Substitutions in a minibinder against an ArnR1-like winged helix-turn-helix protein

The target is an ArnR1-like winged helix-turn-helix domain-containing protein from Nitrosopumilus.

Target sequence: MYERSKHPRKGKYLNYEKIILEFLIKQEDDVTAVTIRIHTKISKSSFYEVLGRLRYYGYVDWIGEPQDWTSFVGITQKGKNYLKKFLLG

Starting binder sequence: MSEEELKEEVKEYVEELIEELNEKSPVKVKLLAIEQEGNQLKLYFEATYNGKPKEVMVVFFKEIEPEEFKELAREAIEEIFEYAEEELQ

The predicted pose of the binder on its target:
Amino acid sequence: MYERSKHPRKGKYLNYEKIILEFLIKQEDDVTAVTIRIHTKISKSSFYEVLGRLRYYGYVDWIGEPQDWTSFVGITQKGKNYLKKFLLG
Amino acid sequence: MSEEELKEEVKEYVEELIEELNEKSPVKVKLLAIEQEGNQLKLYFEATYNGKPKEVMVVFFKEIEPEEFKELAREAIEEIFEYAEEELQ
């Protein structure tokens, strides 16, 4: 049974933000954007838009040109603090 | 399975996949190296299109099931072909 609530674009991206940050917080070092996408299984169009938003908010460091799939990404302390709000409520 | 045996099996599978995809594309990809570091298996690729090379590293995890590795590897390599064709015009 397909069950998916209708929600604003912000609500959809909030879930993707959590998924990406949860992946990154487990990594010892920065990883490439393509690594993050294949493991999170987010579509290319949504993924790079959300990753760009995370960079804009200061939750990740994305080194190199924006949307460069080969560039390295790491979670910032601000991103870790933001993720705690998801986990703790 | 030893680290040497894992590298050889991964190399064999990945190079076969690359060879298959190279035949279908003006982009040419090759596997440059496989490095193991802790739980990580780091695959380094080079994609060439219109004489312009681009390198990318993709991380996989040693603990994933072989079938899941094959799925992730195919998705990553296909993405490399797609992005290289788009970016290296």

All structures and binding outcomes here are computed predictions, not measurements.

The first mutant combines V59→W, F61→T and A84→F. The predicted call: far worse than the starting design. In the binder's third strand, V59 makes backbone hydrogen bonds to target T35 and H39, and F61 rests against target F23 and H39. Binder A84, in the second helix, only grazes target W69. The mutant has no reliable modelled placement. The two enlarged side chains may crowd the interface, but no single substitution can be blamed.

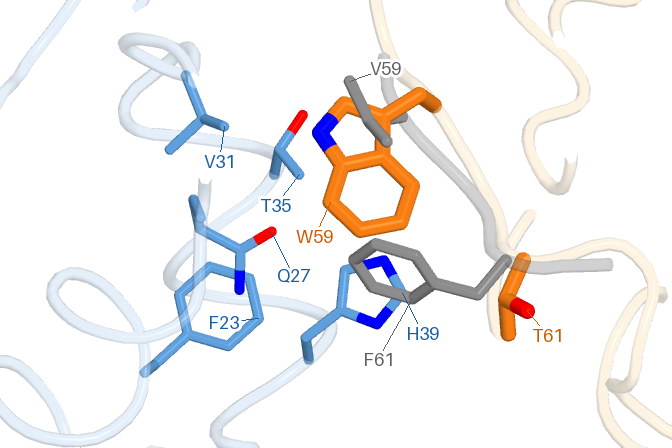
V59→W and F61→T near target F23, Q27, V31, T35 and H39, with old side chains gray, new ones orange and target residues blue. Only one of the repeated predictions is pictured each time, with dashes for its possible hydrogen bonds; the text goes by what most predictions agree on, which may be fewer bonds.

E87→F renders the binder neither more nor less potent in predicted binding. In the second helix, E87 hydrogen-bonds to target W69 but lies near the like charge of target D68. Phenylalanine removes both interactions and just brushes target Q67, so the loss and the relief may cancel. The starting design stays.

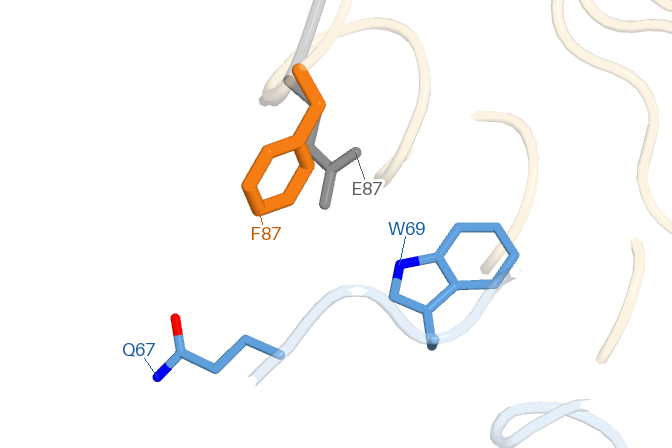
E87→F near target Q67 and W69.

Under M57→I and L72→F, predicted binding is worse. In the third strand, isoleucine keeps methionine's backbone hydrogen bond to target T32 and its packing against target F72. In the second helix, the new phenylalanine leans on target K41, whereas leucine lay against I38. Binder F60 also loses I38. Poorer cover of that hydrophobic side chain may be the cost, though the substitutions are not separated.

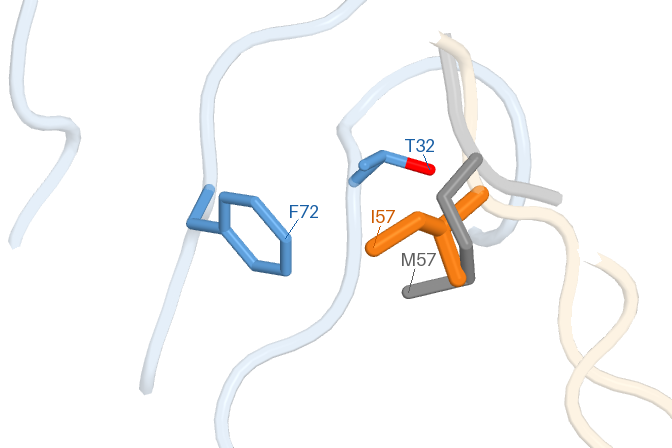
M57→I near target T32 and F72.

The binder bearing Y83→D is predicted to engage the target more tightly than the starting design does. The tyrosine, in the second helix, lies against target K44, Y48 and W69. Aspartate gives up Y48, still touches W69 and forms a salt bridge with K44, as binder E86 now does too. Charge pairing appears to suit this lysine better than an aromatic neighbor. This mutant becomes the best design so far.

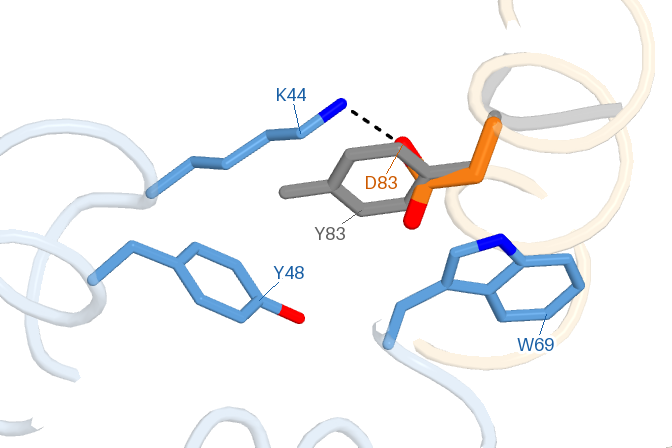
Y83→D near target K44, Y48 and W69.

Next come E37→R, M57→V and E68→K. The predicted call: better. In the binder's first strand, E37 sits near the equally negative target D29. Arginine turns that into a salt bridge, and binder K42 also pairs with D29. Binder V57 preserves the contacts with target T32 and F72, while binder position 68 has no lasting contact either way. The charge reversal near D29 is a plausible cause, but this mutant does not isolate it. All three substitutions are carried forward.

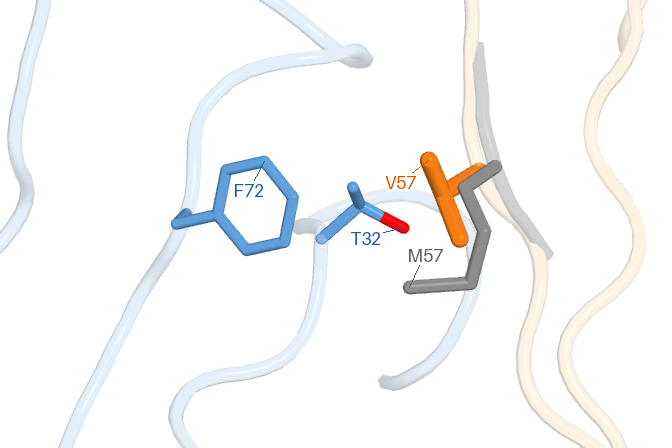
M57→V near target T32 and F72.

A84→H renders the binder far less potent in predicted binding than the best design so far. The alanine sits at the edge of target W69, and with histidine no convincing complex forms in the model. There is probably too little room for a ring, which also fits the earlier mutant containing A84→F.

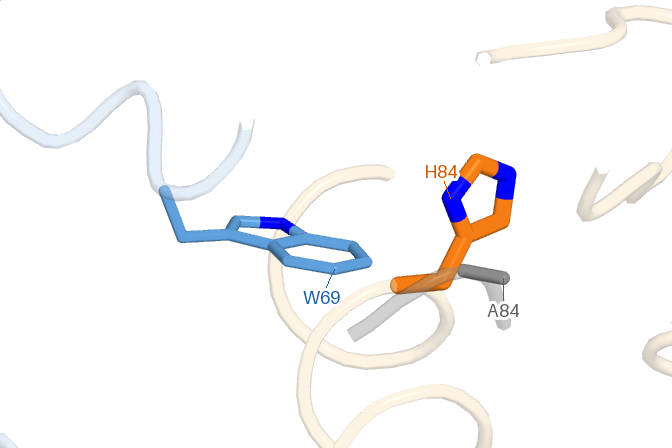
A84→H near target W69.

Under V56→F, V58→Q and F60→W, predicted binding is far worse. All three lie in the binder's third strand. V56 nestles against target W69 and T70, V58 skims T32, V34, T35 and I38, and F60 meets I38. The mutant's position on the target is uncertain. Added bulk, or a polar amide in a largely hydrophobic patch, could keep the strand from seating.

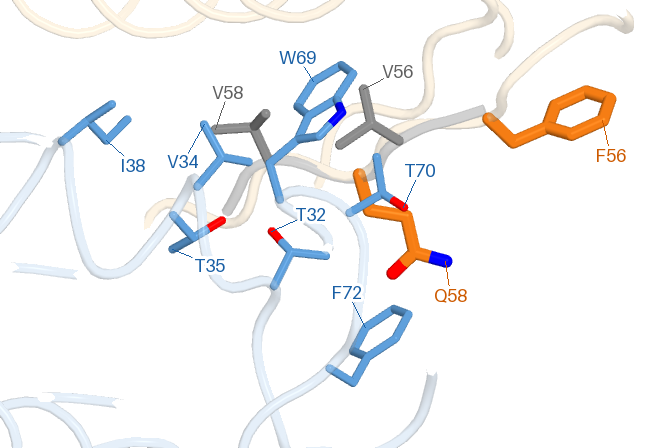
V56→F and V58→Q, laid onto the earlier design's pose, near target T32, V34, T35, I38, W69, T70 and F72.

The binder bearing N39→K and Q40→R is expected to engage the target less tightly than the best design so far. Binder position 39, in a loop, makes no steady contact before or after. Q40, in the second strand, lightly touches target Q27, E28 and D29, while arginine hydrogen-bonds to Q27 and the backbone of K26. These added bonds do not explain the decline.

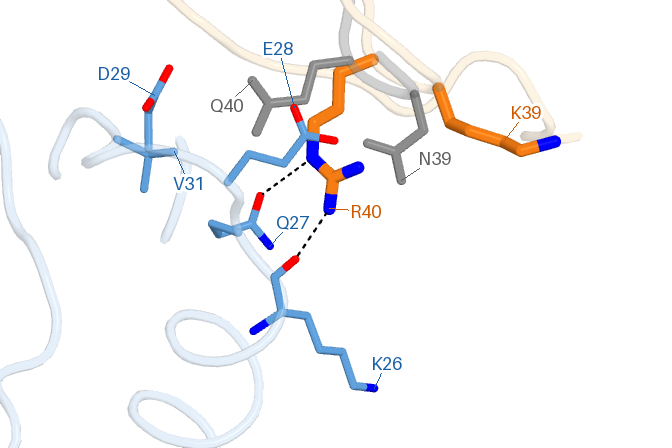
Q40→R and N39→K near target K26, Q27, E28, D29 and V31.

The next mutant pairs E79→D with E86→H, both in the second helix. The predicted call: worse. Binder E79 forms salt bridges with target R37 and K44 and lies against V34. The shorter aspartate keeps the bridges but loses V34. Histidine at 86 drops a faint contact with target K44 and removes a negative charge near it. Either reduced reach or reduced charge could be responsible.

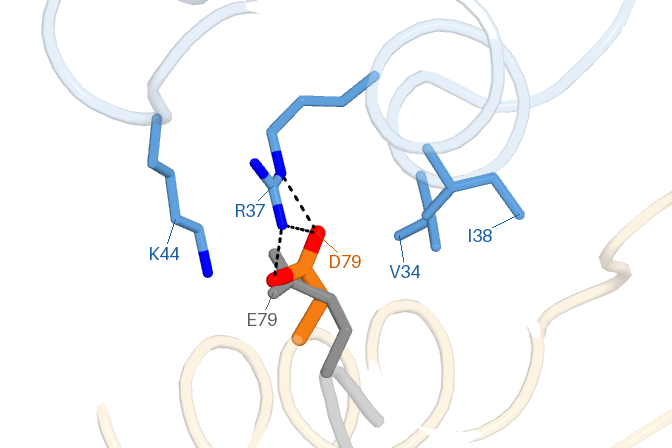
E79→D near target V34, R37, I38 and K44.

K54→H renders the binder far less potent, by prediction. In the third strand, K54 forms a salt bridge with target D68 and lies along T70. The mutant yields no trustworthy binding geometry. Histidine is shorter, stiffer and mostly uncharged, so it probably replaces neither the reach nor the charge of lysine.

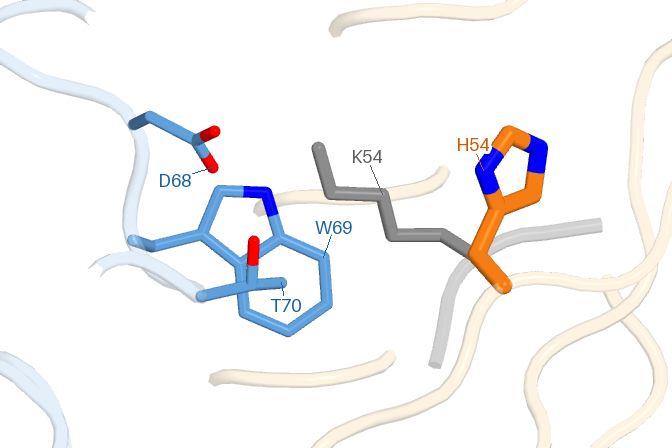
K54→H near target D68, W69 and T70.

Under E79→K and E87→L, computed binding is far worse. Lysine puts a positive charge where glutamate paired with target R37 and K44, and leucine cannot make E87's hydrogen bond to target W69. No dependable complex emerges. Since E87→F was tolerated earlier, repulsion at position 79 is the likelier cause, although it is not tested alone.

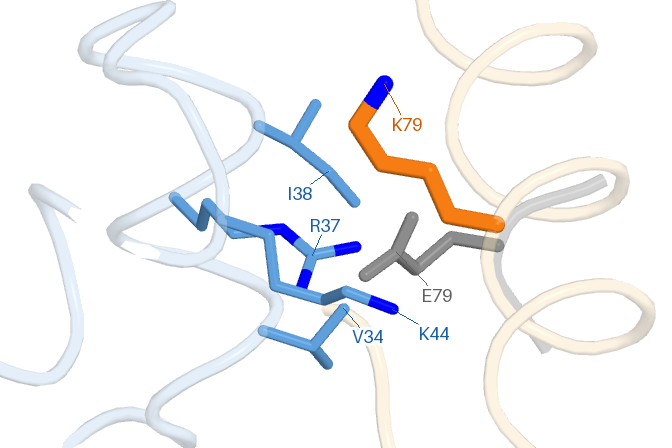
E79→K near target V34, R37, I38 and K44.

The binder bearing V59→H and L72→M is predicted to engage the target far less tightly than the best design so far. Binder H59 touches target V31 and T35 and keeps the backbone hydrogen bond to T35, but loses the one to H39. Binder M72 settles against target H39, which leucine only grazed, while binder F61 comes away from F23 and H39. The strand may be shifting, but the contacts do not clearly account for so large a drop.

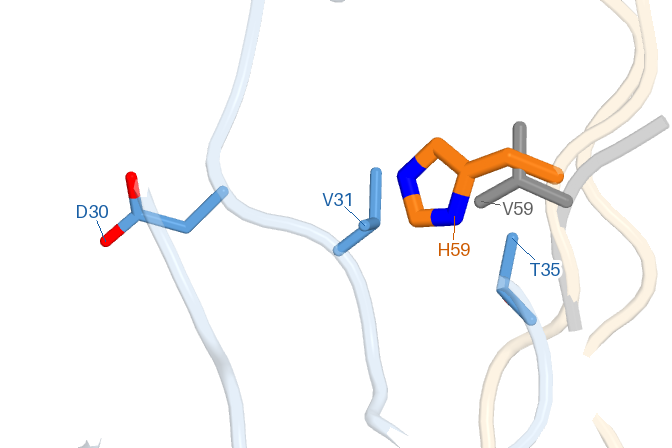
V59→H near target D30, V31 and T35.

N39→K returns, now with F61→S. The predicted call: better. Binder K39 makes a backbone hydrogen bond to target E28, and binder Q40 settles against the same residue. Serine gives up phenylalanine's packing with target F23, Q27 and H39, and binder V59 loses its bond to H39. Removing the ring may let the binder sit closer to the target's acidic loop, but neither substitution can take sole credit. Both enter the best design so far.

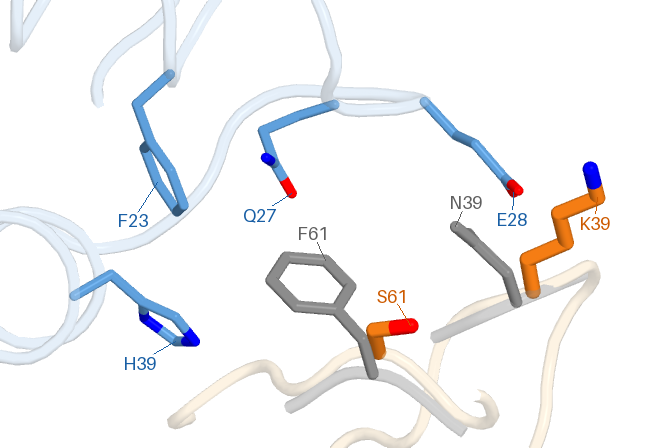
F61→S and N39→K near target F23, Q27, E28 and H39.

Together, Q40→R, E75→A and E79→L render the binder far less potent in the prediction. Binder R40 reaches the backbone of target K26, and binder K39 loses its bond to E28. In the second helix, alanine removes the salt bridge to target K41 and most of the contact with I38. Leucine touches target R37 and I38 but cannot form E79's bridges to R37 and K44. Lost charge pairing and a disturbed loop contact are both possible causes.

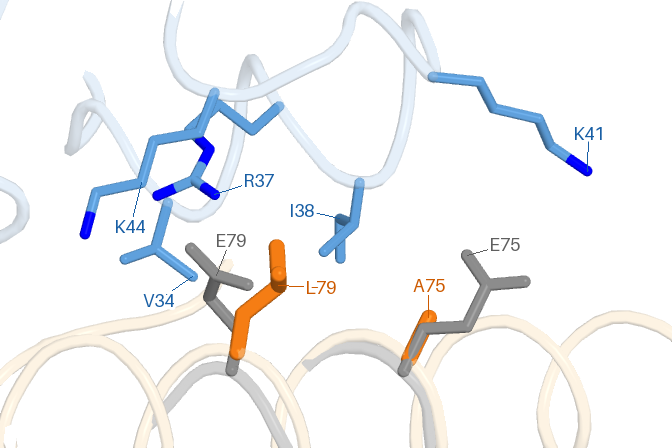
E79→L and E75→A near target V34, R37, I38, K41 and K44.

Under R37→E, which restores the binder's original residue, predicted binding is worse. By this stage the arginine merely brushes target E28, yet glutamate again puts a like charge near target D29. This single substitution supports keeping arginine, perhaps more to avoid repulsion than to hold a fixed salt bridge.

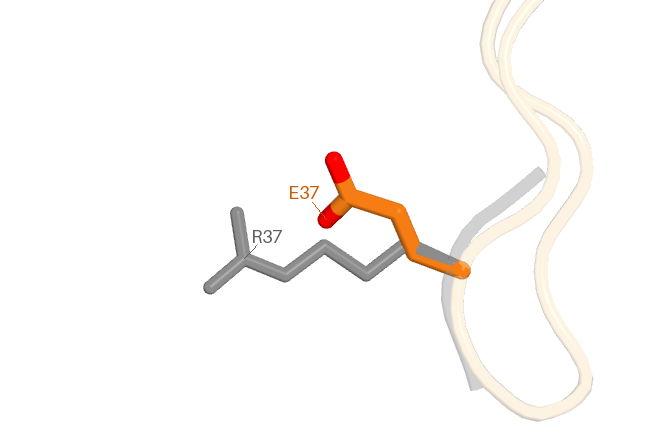
R37→E, with no target residue close enough to be drawn.

The binder bearing Q40→R alone is expected to engage the target far less tightly than the best design so far. Arginine trades glutamine's packing against target E28 for a hydrogen bond to the backbone of K26. Binder K39 loses its bond to E28, and binder E79 loses target V34 and K44. The longer side chain may pull the binder out of position. It could also explain the decline of both earlier mutants containing it, leaving their other substitutions unjudged.

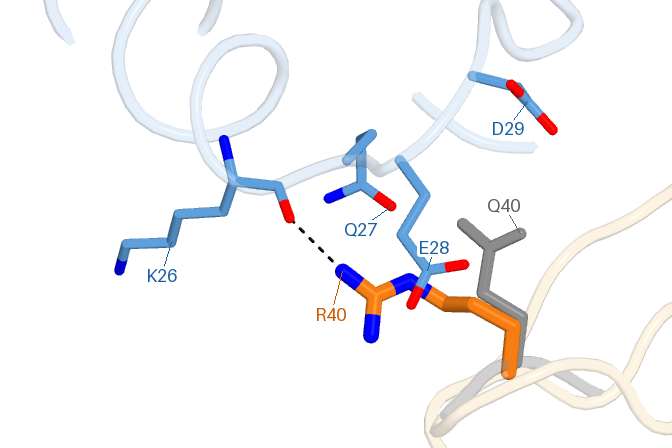
Q40→R near target K26, Q27, E28 and D29.

The best design overall carries E37→R, N39→K, M57→V, F61→S, E68→K and Y83→D. Its modelled interface is confident, and its predicted binding is far better than the starting design's.

Final binder sequence: MSEEELKEEVKEYVEELIEELNEKSPVKVKLLAIEQRGKQLKLYFEATYNGKPKEVVVVFSKEIEPEKFKELAREAIEEIFEDAEEELQ

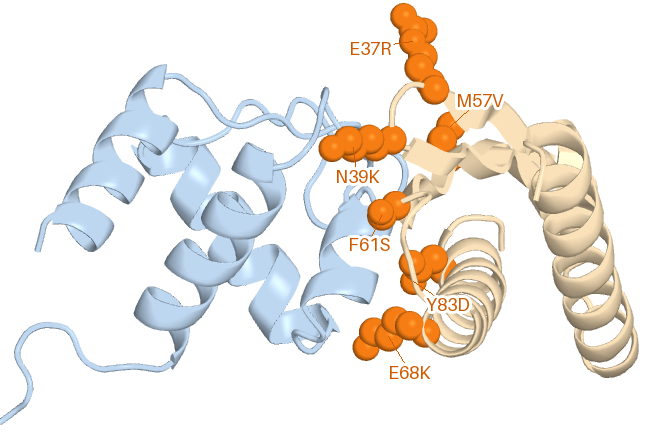
The final complex, with the target pale blue, the binder pale orange and side chains that differ from the start as orange spheres.

The predictions favor a binder that matches the target's charged patches around a closely fitted strand. Target R37, K41 and K44 suit acidic side chains along the binder's second helix: glutamate at 71, 75, 79, 82 and 86, and aspartate at 83. Target E28 and D29 suit basic residues at binder 37, 39 and 42, with glutamine at 40. Lysine is favored at binder 54, beside target D68 and T70.

In the binder's third strand, valines at 56, 57 and 59 supply compact packing, and the backbone at 57 and 59 hydrogen-bonds to target T32 and T35. Binder L72 covers target I38, while I80 and a small A84 fit against target W69. Aromatic residues are not needed at binder 61 or 83.

The predictions argue against arginine at binder 40, glutamate at 37, and histidine at 54 or 84. Less firmly, because the evidence comes from combined substitutions, they also argue against enlarging the strand's valines and against shortening E79 or reversing its charge.